# Fitting a nanobody to a DUF1934 domain

The site on this DUF1934 domain-containing protein, from a Halanaerobiaceae bacterium, poses a problem of mixed chemistry. Its strands and loops present leucines and aromatic rings alongside amides and charged groups, so a binder has to cover greasy surface without leaving buried polar atoms unpartnered. All structures and binding outcomes here are predictions, with no measurements behind them.

Target sequence: MKRKIALSIRNEQDFGQDNTDLLEYKTVAFLYKKNEQYYILYPDENYNGARTYIKIQPEEESIIIYRYEPELQQSFRSGRTTTGRLETPYGIFNLEIDTRSLEIDLDKGELVLRYRLYLEGKYICLNYLKISWDIL

Starting nanobody: QVQLQESGGGLVQPGGSLRLSCAASGSRVSNYWMGWYRQPPGKQREWVATILPNGIIYYADSVKGRFAISRDNAKNTVYLQMNDLKPEDTAVYYCNAQSLYRSSWGQGTQVTVSS

Numbering runs sequentially along each chain and follows no antibody scheme. Each variant is made from the baseline, the best design so far.

## S27W/Y58V

Binder Ser27, in CDR1, hydrogen-bonds to target Asp21, while Tyr58, in CDR2, rests against target Tyr90 and Phe93. With S27W/Y58V installed, the nanobody is predicted to be an equivalent binder, and the baseline stays. Trp27 only grazes Asp21, and Val58 keeps Tyr90 but loses Phe93. Neither lost contact appears essential here.

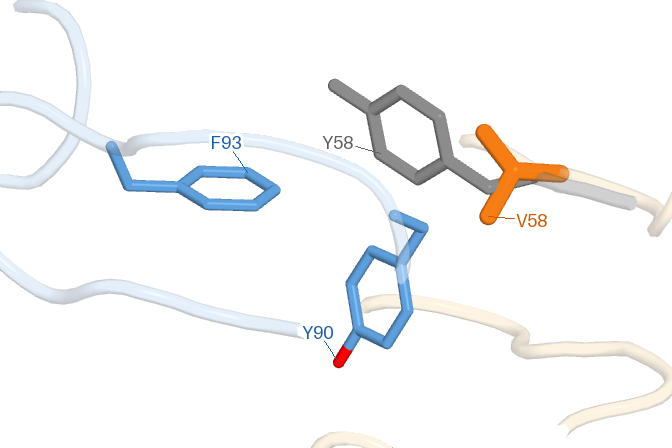
Y58V, with the old side chain gray, the new one orange, and target Tyr90 and Phe93 blue. Only one of the repeated predictions is pictured each time, with dashes for its possible hydrogen bonds; the text goes by what most predictions agree on, which may be fewer bonds.

## Y101F/R102Y

In CDR3, Tyr101 lies against target Leu23, Leu72 and Gln74 and hydrogen-bonds to Gln74 and Tyr115. Binder Arg102 forms a salt bridge with target Asp21 and also contacts Leu23 and the Leu22 backbone. In predicted standing, this pair matches the baseline and is not kept. Phe101 meets target Leu129 and bonds through its backbone to Asn46, while Tyr102 retains only Leu23. The new contacts may offset the polar losses.

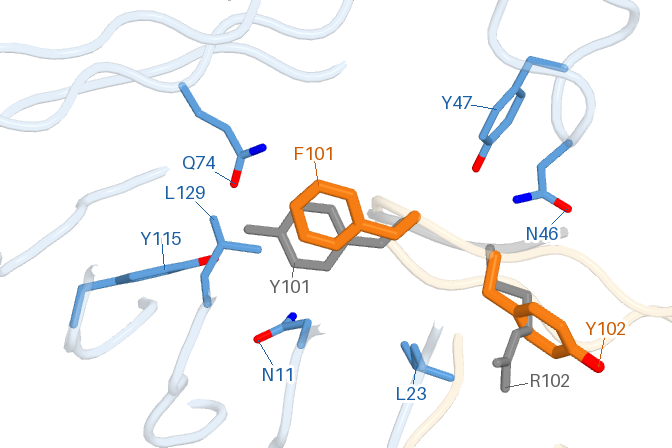
Y101F/R102Y among target Leu23, Asn46, Gln74, Tyr115 and Leu129.

## R28K/T50S/Y101S

Binder Arg28 touches target Asn19 and bonds to the Asp18 backbone, Thr50 leans on target Tyr90, and Tyr101 reaches target Gln74 and Tyr115. According to the prediction, these substitutions make the binder no better or worse at holding the target, so none is retained. Lys28 and Ser50 preserve the packing, but Ser101 makes only glancing contacts. Binder Leu52 now meets target Tyr90 and Phe93, perhaps compensating.

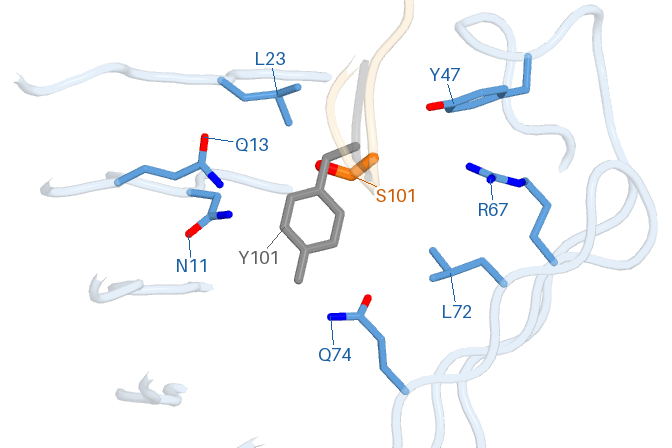
Y101S with target Leu23, Tyr47, Leu72 and Gln74.

## Y58F/Y101T

Binder Tyr58 sits on target Tyr90 and Phe93, and Tyr101 lies among target Leu23, Leu72, Gln74 and Tyr115. The Y58F/Y101T variant is expected to bind more weakly than the baseline and is dropped. Phe58 keeps its aromatic partners, while Thr101 holds Leu23 and a backbone bond to target Asn46. Neighboring binder residues Gln98, Leu100 and Arg102 each lose some packing. Since serine is tolerated at 101, losing the ring alone does not explain the result.

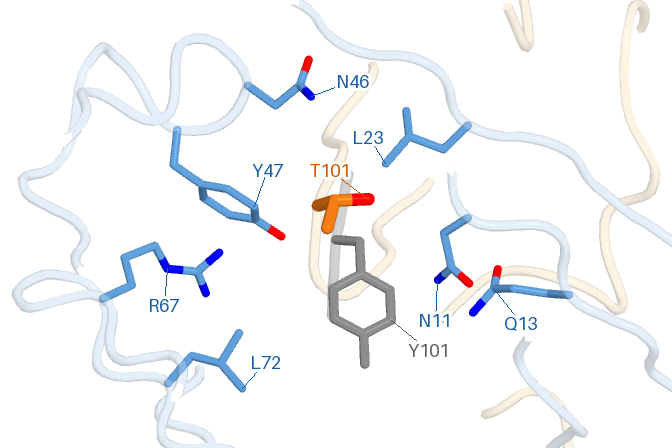
Y101T with target Leu23, Asn46, Tyr47 and Leu72.

## S27F/T50E/Y58V

Binder Ser27 bonds to target Asp21, while Thr50 and Tyr58 share target Tyr90, the latter also reaching Phe93. The modeled complex suggests that these substitutions leave binding about unchanged, and the baseline stands. Phe27 merely brushes Asp21, and Glu50 and Val58 still meet Tyr90. That ring seems to accept quite different neighbors.

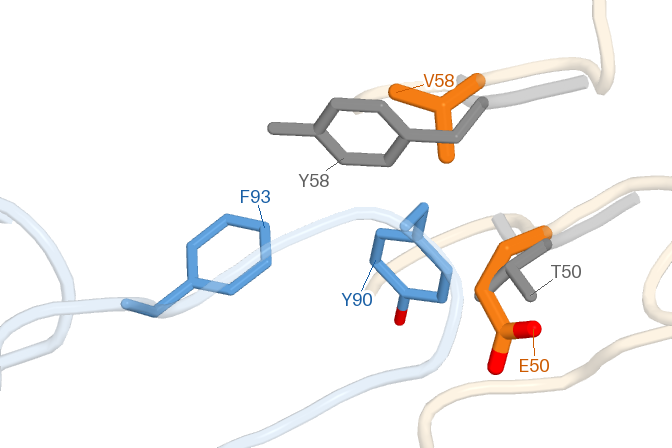
T50E/Y58V beside target Tyr90 and Phe93.

## T50F/Y58F/Y101H

Binder Thr50 and Tyr58 both contact target Tyr90, and Tyr101 bonds to target Gln74 and Tyr115. With these substitutions in place, the nanobody is predicted to be an inferior binder and is set aside. Phe50 takes over target Tyr90 and Phe93, leaving Phe58 without a stable contact, and framework Trp47 loses target Pro89. His101 bonds to target Asn11 and retains Leu23. Crowding by the ring at 50 is plausible, though its effect is not isolated.

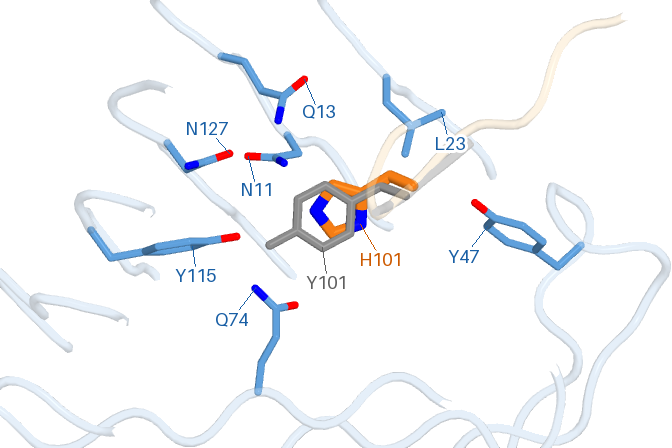
Y101H with target Asn11, Leu23, Gln74 and Tyr115.

## Y32R/P53H/Y101Q

Binder Tyr32, in CDR1, hydrogen-bonds to target Asp21; Pro53, in CDR2, has no lasting partner; and Tyr101 bonds to target Gln74 and Tyr115. The prediction is that this set makes the binder better at holding the target, and it becomes the baseline.

Arg32 forms a salt bridge with Asp21 and bonds to target Gln13. Binder Asn31 also gains a bond to Asp21, while Arg102 gives up its salt bridge there. His53 reaches target Ile124, and Gln101 keeps only target Leu23. The gain probably reflects the richer network around the carboxylate, the added packing, or both.

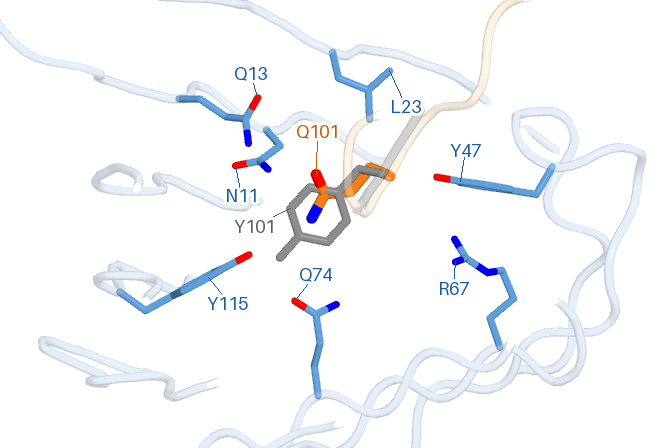
Y101Q with target Gln13, Leu23, Gln74 and Tyr115.

## Q98E/Q101R

In CDR3, Gln98 lies against and hydrogen-bonds to target Tyr47, while Gln101 touches target Leu23. Set against the baseline, this pair outperforms it in predicted binding and is carried forward. Glu98 preserves the Tyr47 contacts. Arg101 bonds to target Asn11, Gln74 and Tyr115, although binder Leu100 loses target Leu72 and Leu117. A long side chain rich in hydrogen-bond donors seems well suited to those amide and hydroxyl oxygens, but Glu98 may contribute too.

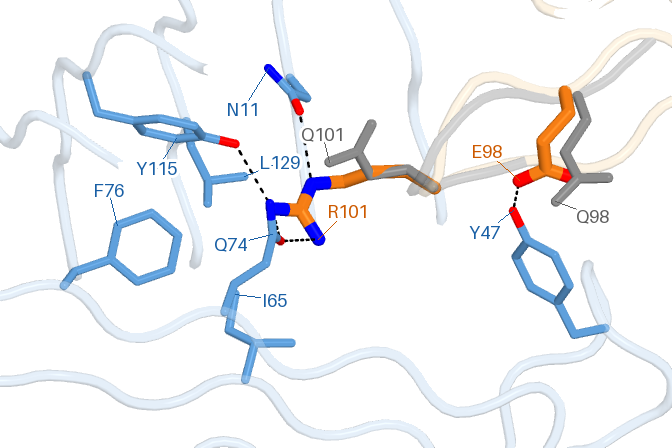
Q98E/Q101R with target Asn11, Tyr47, Gln74 and Tyr115.

## N31L/Y58F

Binder Asn31 rests on target Phe15 and bonds to Asn19 and Asp21, while Tyr58 covers target Tyr90 and Phe93. The N31L/Y58F variant is expected to show far weaker binding, and the baseline stays. Leu31 touches Phe15 and Asn19, but its side chain cannot hydrogen-bond. Binder Ser27 and Arg32 also lose their bonds to target Asp21 and Gln13, respectively. Phe58 keeps its packing, making the disrupted CDR1 network the likelier cause.

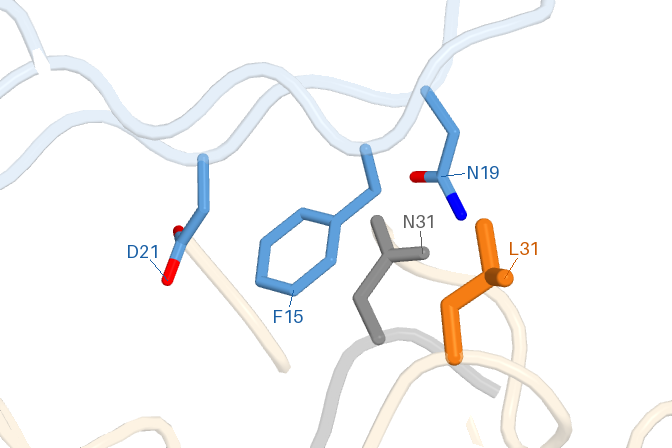
N31L with target Phe15, Asn19 and Asp21.

## G26P/S99N/R101Y

Binder Gly26 skims target Asp21, Ser99 skims target Gln13 and Leu23, and Arg101 bonds to target Asn11, Gln74 and Tyr115. The modeled complex suggests that this set loosens binding, so it is discarded. Pro26 has no steady partner, and Tyr101 keeps Gln74 and Tyr115 but loses Asn11. Asn99 bonds to Gln13 as binder Arg32 lets go of it, and binder Asn31 loses Asp21. Either the missing arginine or the disturbance to CDR1 could be responsible.

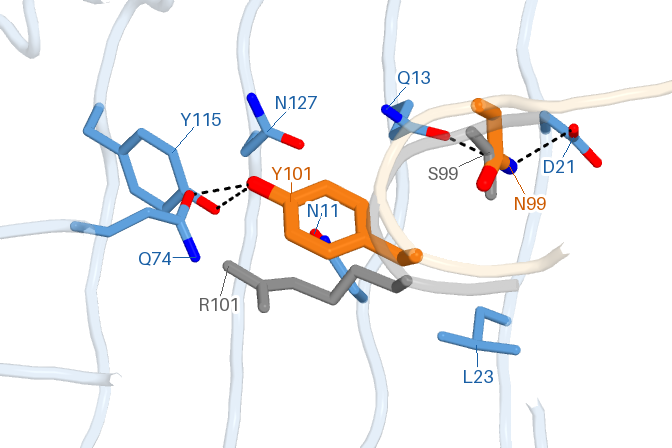
S99N/R101Y with target Asn11, Gln13, Asp21, Gln74 and Tyr115.

## W33I/N54D

Trp33, in CDR1, lies against target Leu86 and Leu119, while Asn54, in CDR2, scarcely reaches target Lys122. With W33I/N54D installed, the nanobody is predicted to be a superior binder and becomes the baseline.

Ile33 only brushes those leucines, but Asp54 settles against Lys122, and binder Leu52, Leu100 and Arg101 gain packing on target Phe93, Leu72 and Leu23, respectively. An acid near the lysine may help even without a salt bridge, and removing the bulky indole may let other side chains seat more closely.

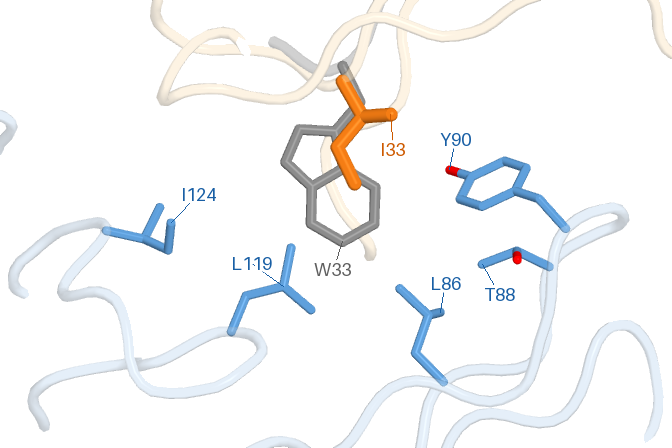
W33I with target Leu86, Tyr90 and Leu119.

## R101Q/R102P

Binder Arg101 bonds to target Asn11, Gln74 and Tyr115. Its neighbor Arg102 bonds to target Asn46 and the Glu24 backbone, and through its own backbone to target Tyr47. In computed binding, this pair falls far below the baseline and is dropped. Gln101 keeps Gln74 and a backbone bond to Asn11 but loses Tyr115, while Pro102 trades its position's hydrogen bonds for packing on target Leu23 and Tyr25. Glutamine served at 101 in an earlier baseline, so suspicion falls especially on proline, which lacks a backbone NH and may reshape CDR3.

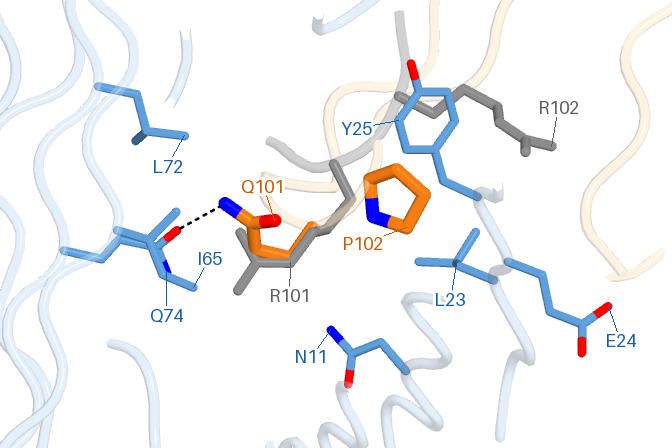
R101Q/R102P with target Asn11, Leu23, Glu24, Tyr25 and Gln74.

## G26R/L52Y

Binder Gly26 grazes target Asp21, and Leu52 sits against target Phe93. According to the prediction, G26R/L52Y makes the binder worse at holding the target, and it is not kept. Arg26 hardly engages Asp21. Tyr52 adds target Leu119, but binder Thr50 loses target Tyr90. The larger ring may disturb CDR2, though the contacts give no clear explanation.

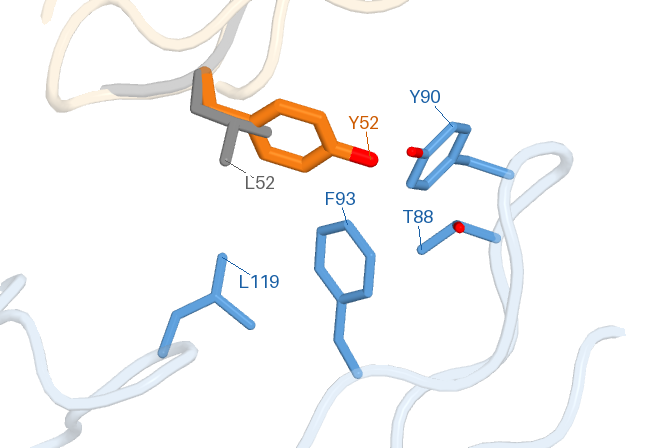
L52Y with target Thr88, Tyr90, Phe93 and Leu119.

## R28Y/I33M/R102N

Binder Arg28 touches target Asn19, Ile33 skims target Leu86, Tyr90 and Leu119, and Arg102 bonds to target Glu24, Asn46 and Tyr47. This variant is expected to bind on par with the baseline, which stays. Tyr28 keeps Asn19, Met33 reaches Leu86, and Asn102 preserves the Asn46 bond and the backbone bond to Tyr47. A positive charge appears dispensable at both 28 and 102.

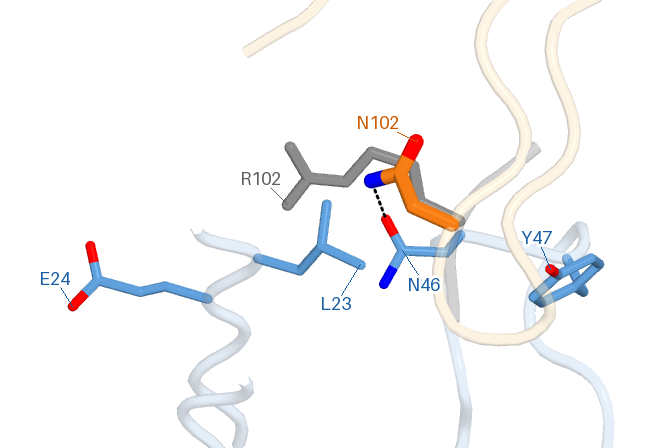
R102N with target Leu23, Glu24, Asn46 and Tyr47.

## R32Q/L100F

Binder Arg32 links target Gln13 and Asp21, while Leu100 nestles among target Leu72, Leu86 and Leu95. The modeled complex suggests no real change in binding, so the baseline holds. Gln32 replaces the salt bridge with a hydrogen bond to Asp21, and the backbone of binder Ser99 picks up Gln13. Phe100 meets target Leu86, Leu117 and Leu119. Each substitution seems to preserve the local chemistry, polar at 32 and hydrophobic at 100.

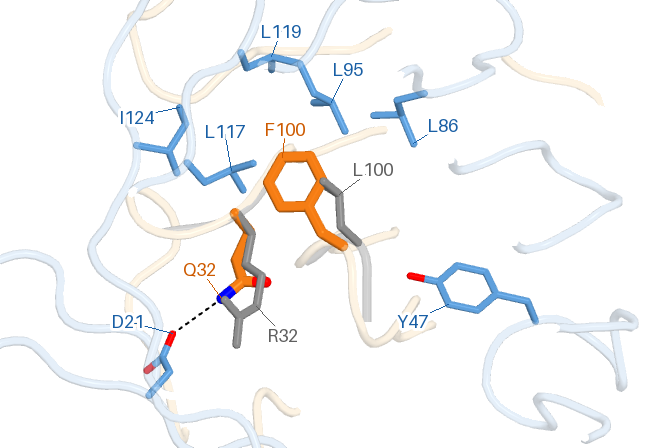
R32Q/L100F with target Asp21, Leu86, Leu95, Leu117 and Leu119.

## G26P/S103T

Binder Gly26 lies just within reach of target Asp21, and Ser103 rests on target Tyr47. Carrying G26P/S103T, the nanobody is predicted to be an equivalent binder, and neither substitution is adopted. Pro26 makes no persistent contact, and Thr103 keeps Tyr47. This hints that proline was not the main liability in G26P/S99N/R101Y.

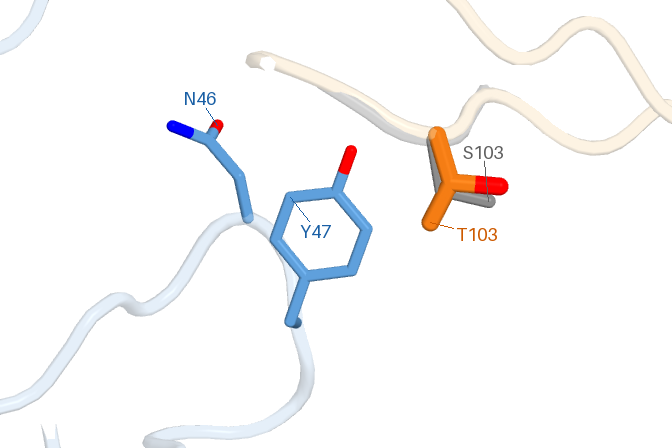
S103T beside target Asn46 and Tyr47.

## R28S/R32I/L52P

Binder Arg28 touches target Asn19, Arg32 holds target Gln13 and Asp21, and Leu52 meets target Phe93. By the prediction, this set makes the binder far worse at holding the target, and it is discarded. Ser28 stays with Asn19, but Ile32 contacts target Phe15 in place of the polar partners, and Pro52 disengages. The nanobody shifts on the target, its Asn31 losing Asp21 and its Leu100 losing target Arg67 and Leu72. Removing hydrogen-bond donors at 32 is a likely cause, though proline in CDR2 may share the blame.

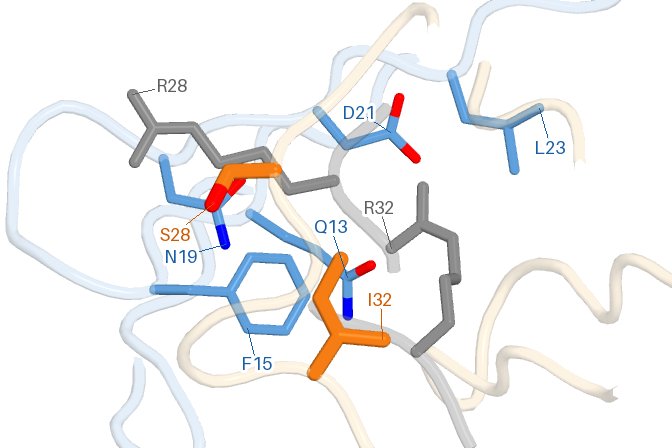
R28S/R32I with target Gln13, Phe15, Asn19 and Asp21.

## L100P/S103A

Binder Leu100 contacts target Leu72, Leu86 and Leu95, with backbone bonds to target Tyr47 and Arg67, and binder Ser103 leans on Tyr47. In predicted binding, this pair stands level with the baseline and is not carried forward. Pro100 keeps the Arg67 bond and meets target Leu117, while Ala103 retains Tyr47. Binder Glu98 loses Tyr47, but Arg101 gains packing on target Ile65 and Leu72, which may balance the losses.

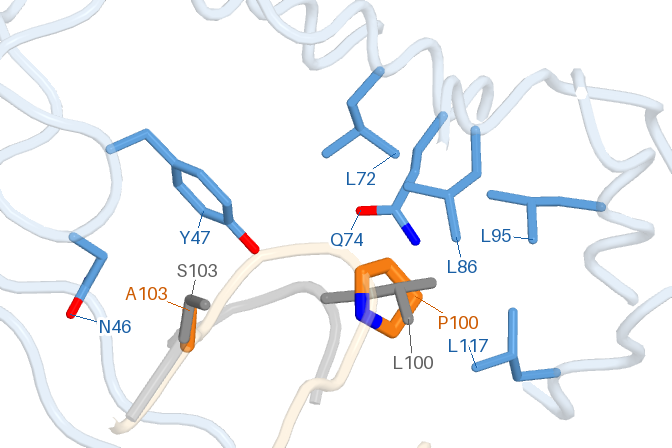
L100P/S103A with target Tyr47, Leu72, Leu86, Leu95 and Leu117.

## What the target asks of a binder

The best design overall carries Y32R/W33I/P53H/N54D/Q98E/Y101R. It is predicted to bind far better than the starting nanobody, and its interface is modeled with confidence.

Final sequence: QVQLQESGGGLVQPGGSLRLSCAASGSRVSNRIMGWYRQPPGKQREWVATILHDGIIYYADSVKGRFAISRDNAKNTVYLQMNDLKPEDTAVYYCNAESLRRSSWGQGTQVTVSS

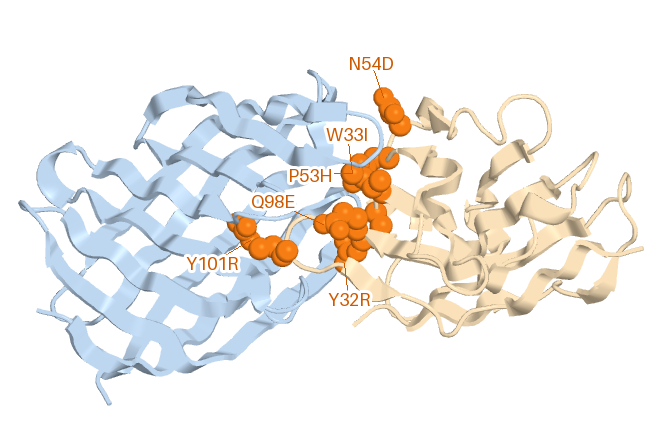
The whole final complex, with the target pale blue, the binder pale orange and the side chains that differ from the start as orange spheres.

The predictions favor hydrogen-bonding side chains at binder positions 31 and 32, facing target Gln13, Asn19 and Asp21. Asparagine suits 31 and arginine suits 32, where glutamine also appears acceptable. In CDR3, they favor a nonpolar residue at 100 against the target's leucines, arginine at 101 reaching target Asn11, Gln74 and Tyr115, and a residue at 102 that preserves the bonds to target Asn46 and Tyr47.

Binder Tyr37, Trp47, Thr50, Leu52 and Tyr58 cover the target's Pro89, Tyr90 and Phe93. Nearby, the favored design has a side chain smaller than tryptophan at 33, histidine at 53 against target Ile124, and aspartate at 54 beside target Lys122, although each arrives with other substitutions and none is tested alone. Binder positions 27, 28 and 103 appear permissive.

The predictions weigh most heavily against variants with aliphatic residues at 31 or 32 or proline at 52 or 102. New aromatic rings at 50 or 52 also warrant caution, as does Y58F, which appears only in variants predicted to bind more weakly, even though valine is tolerated there.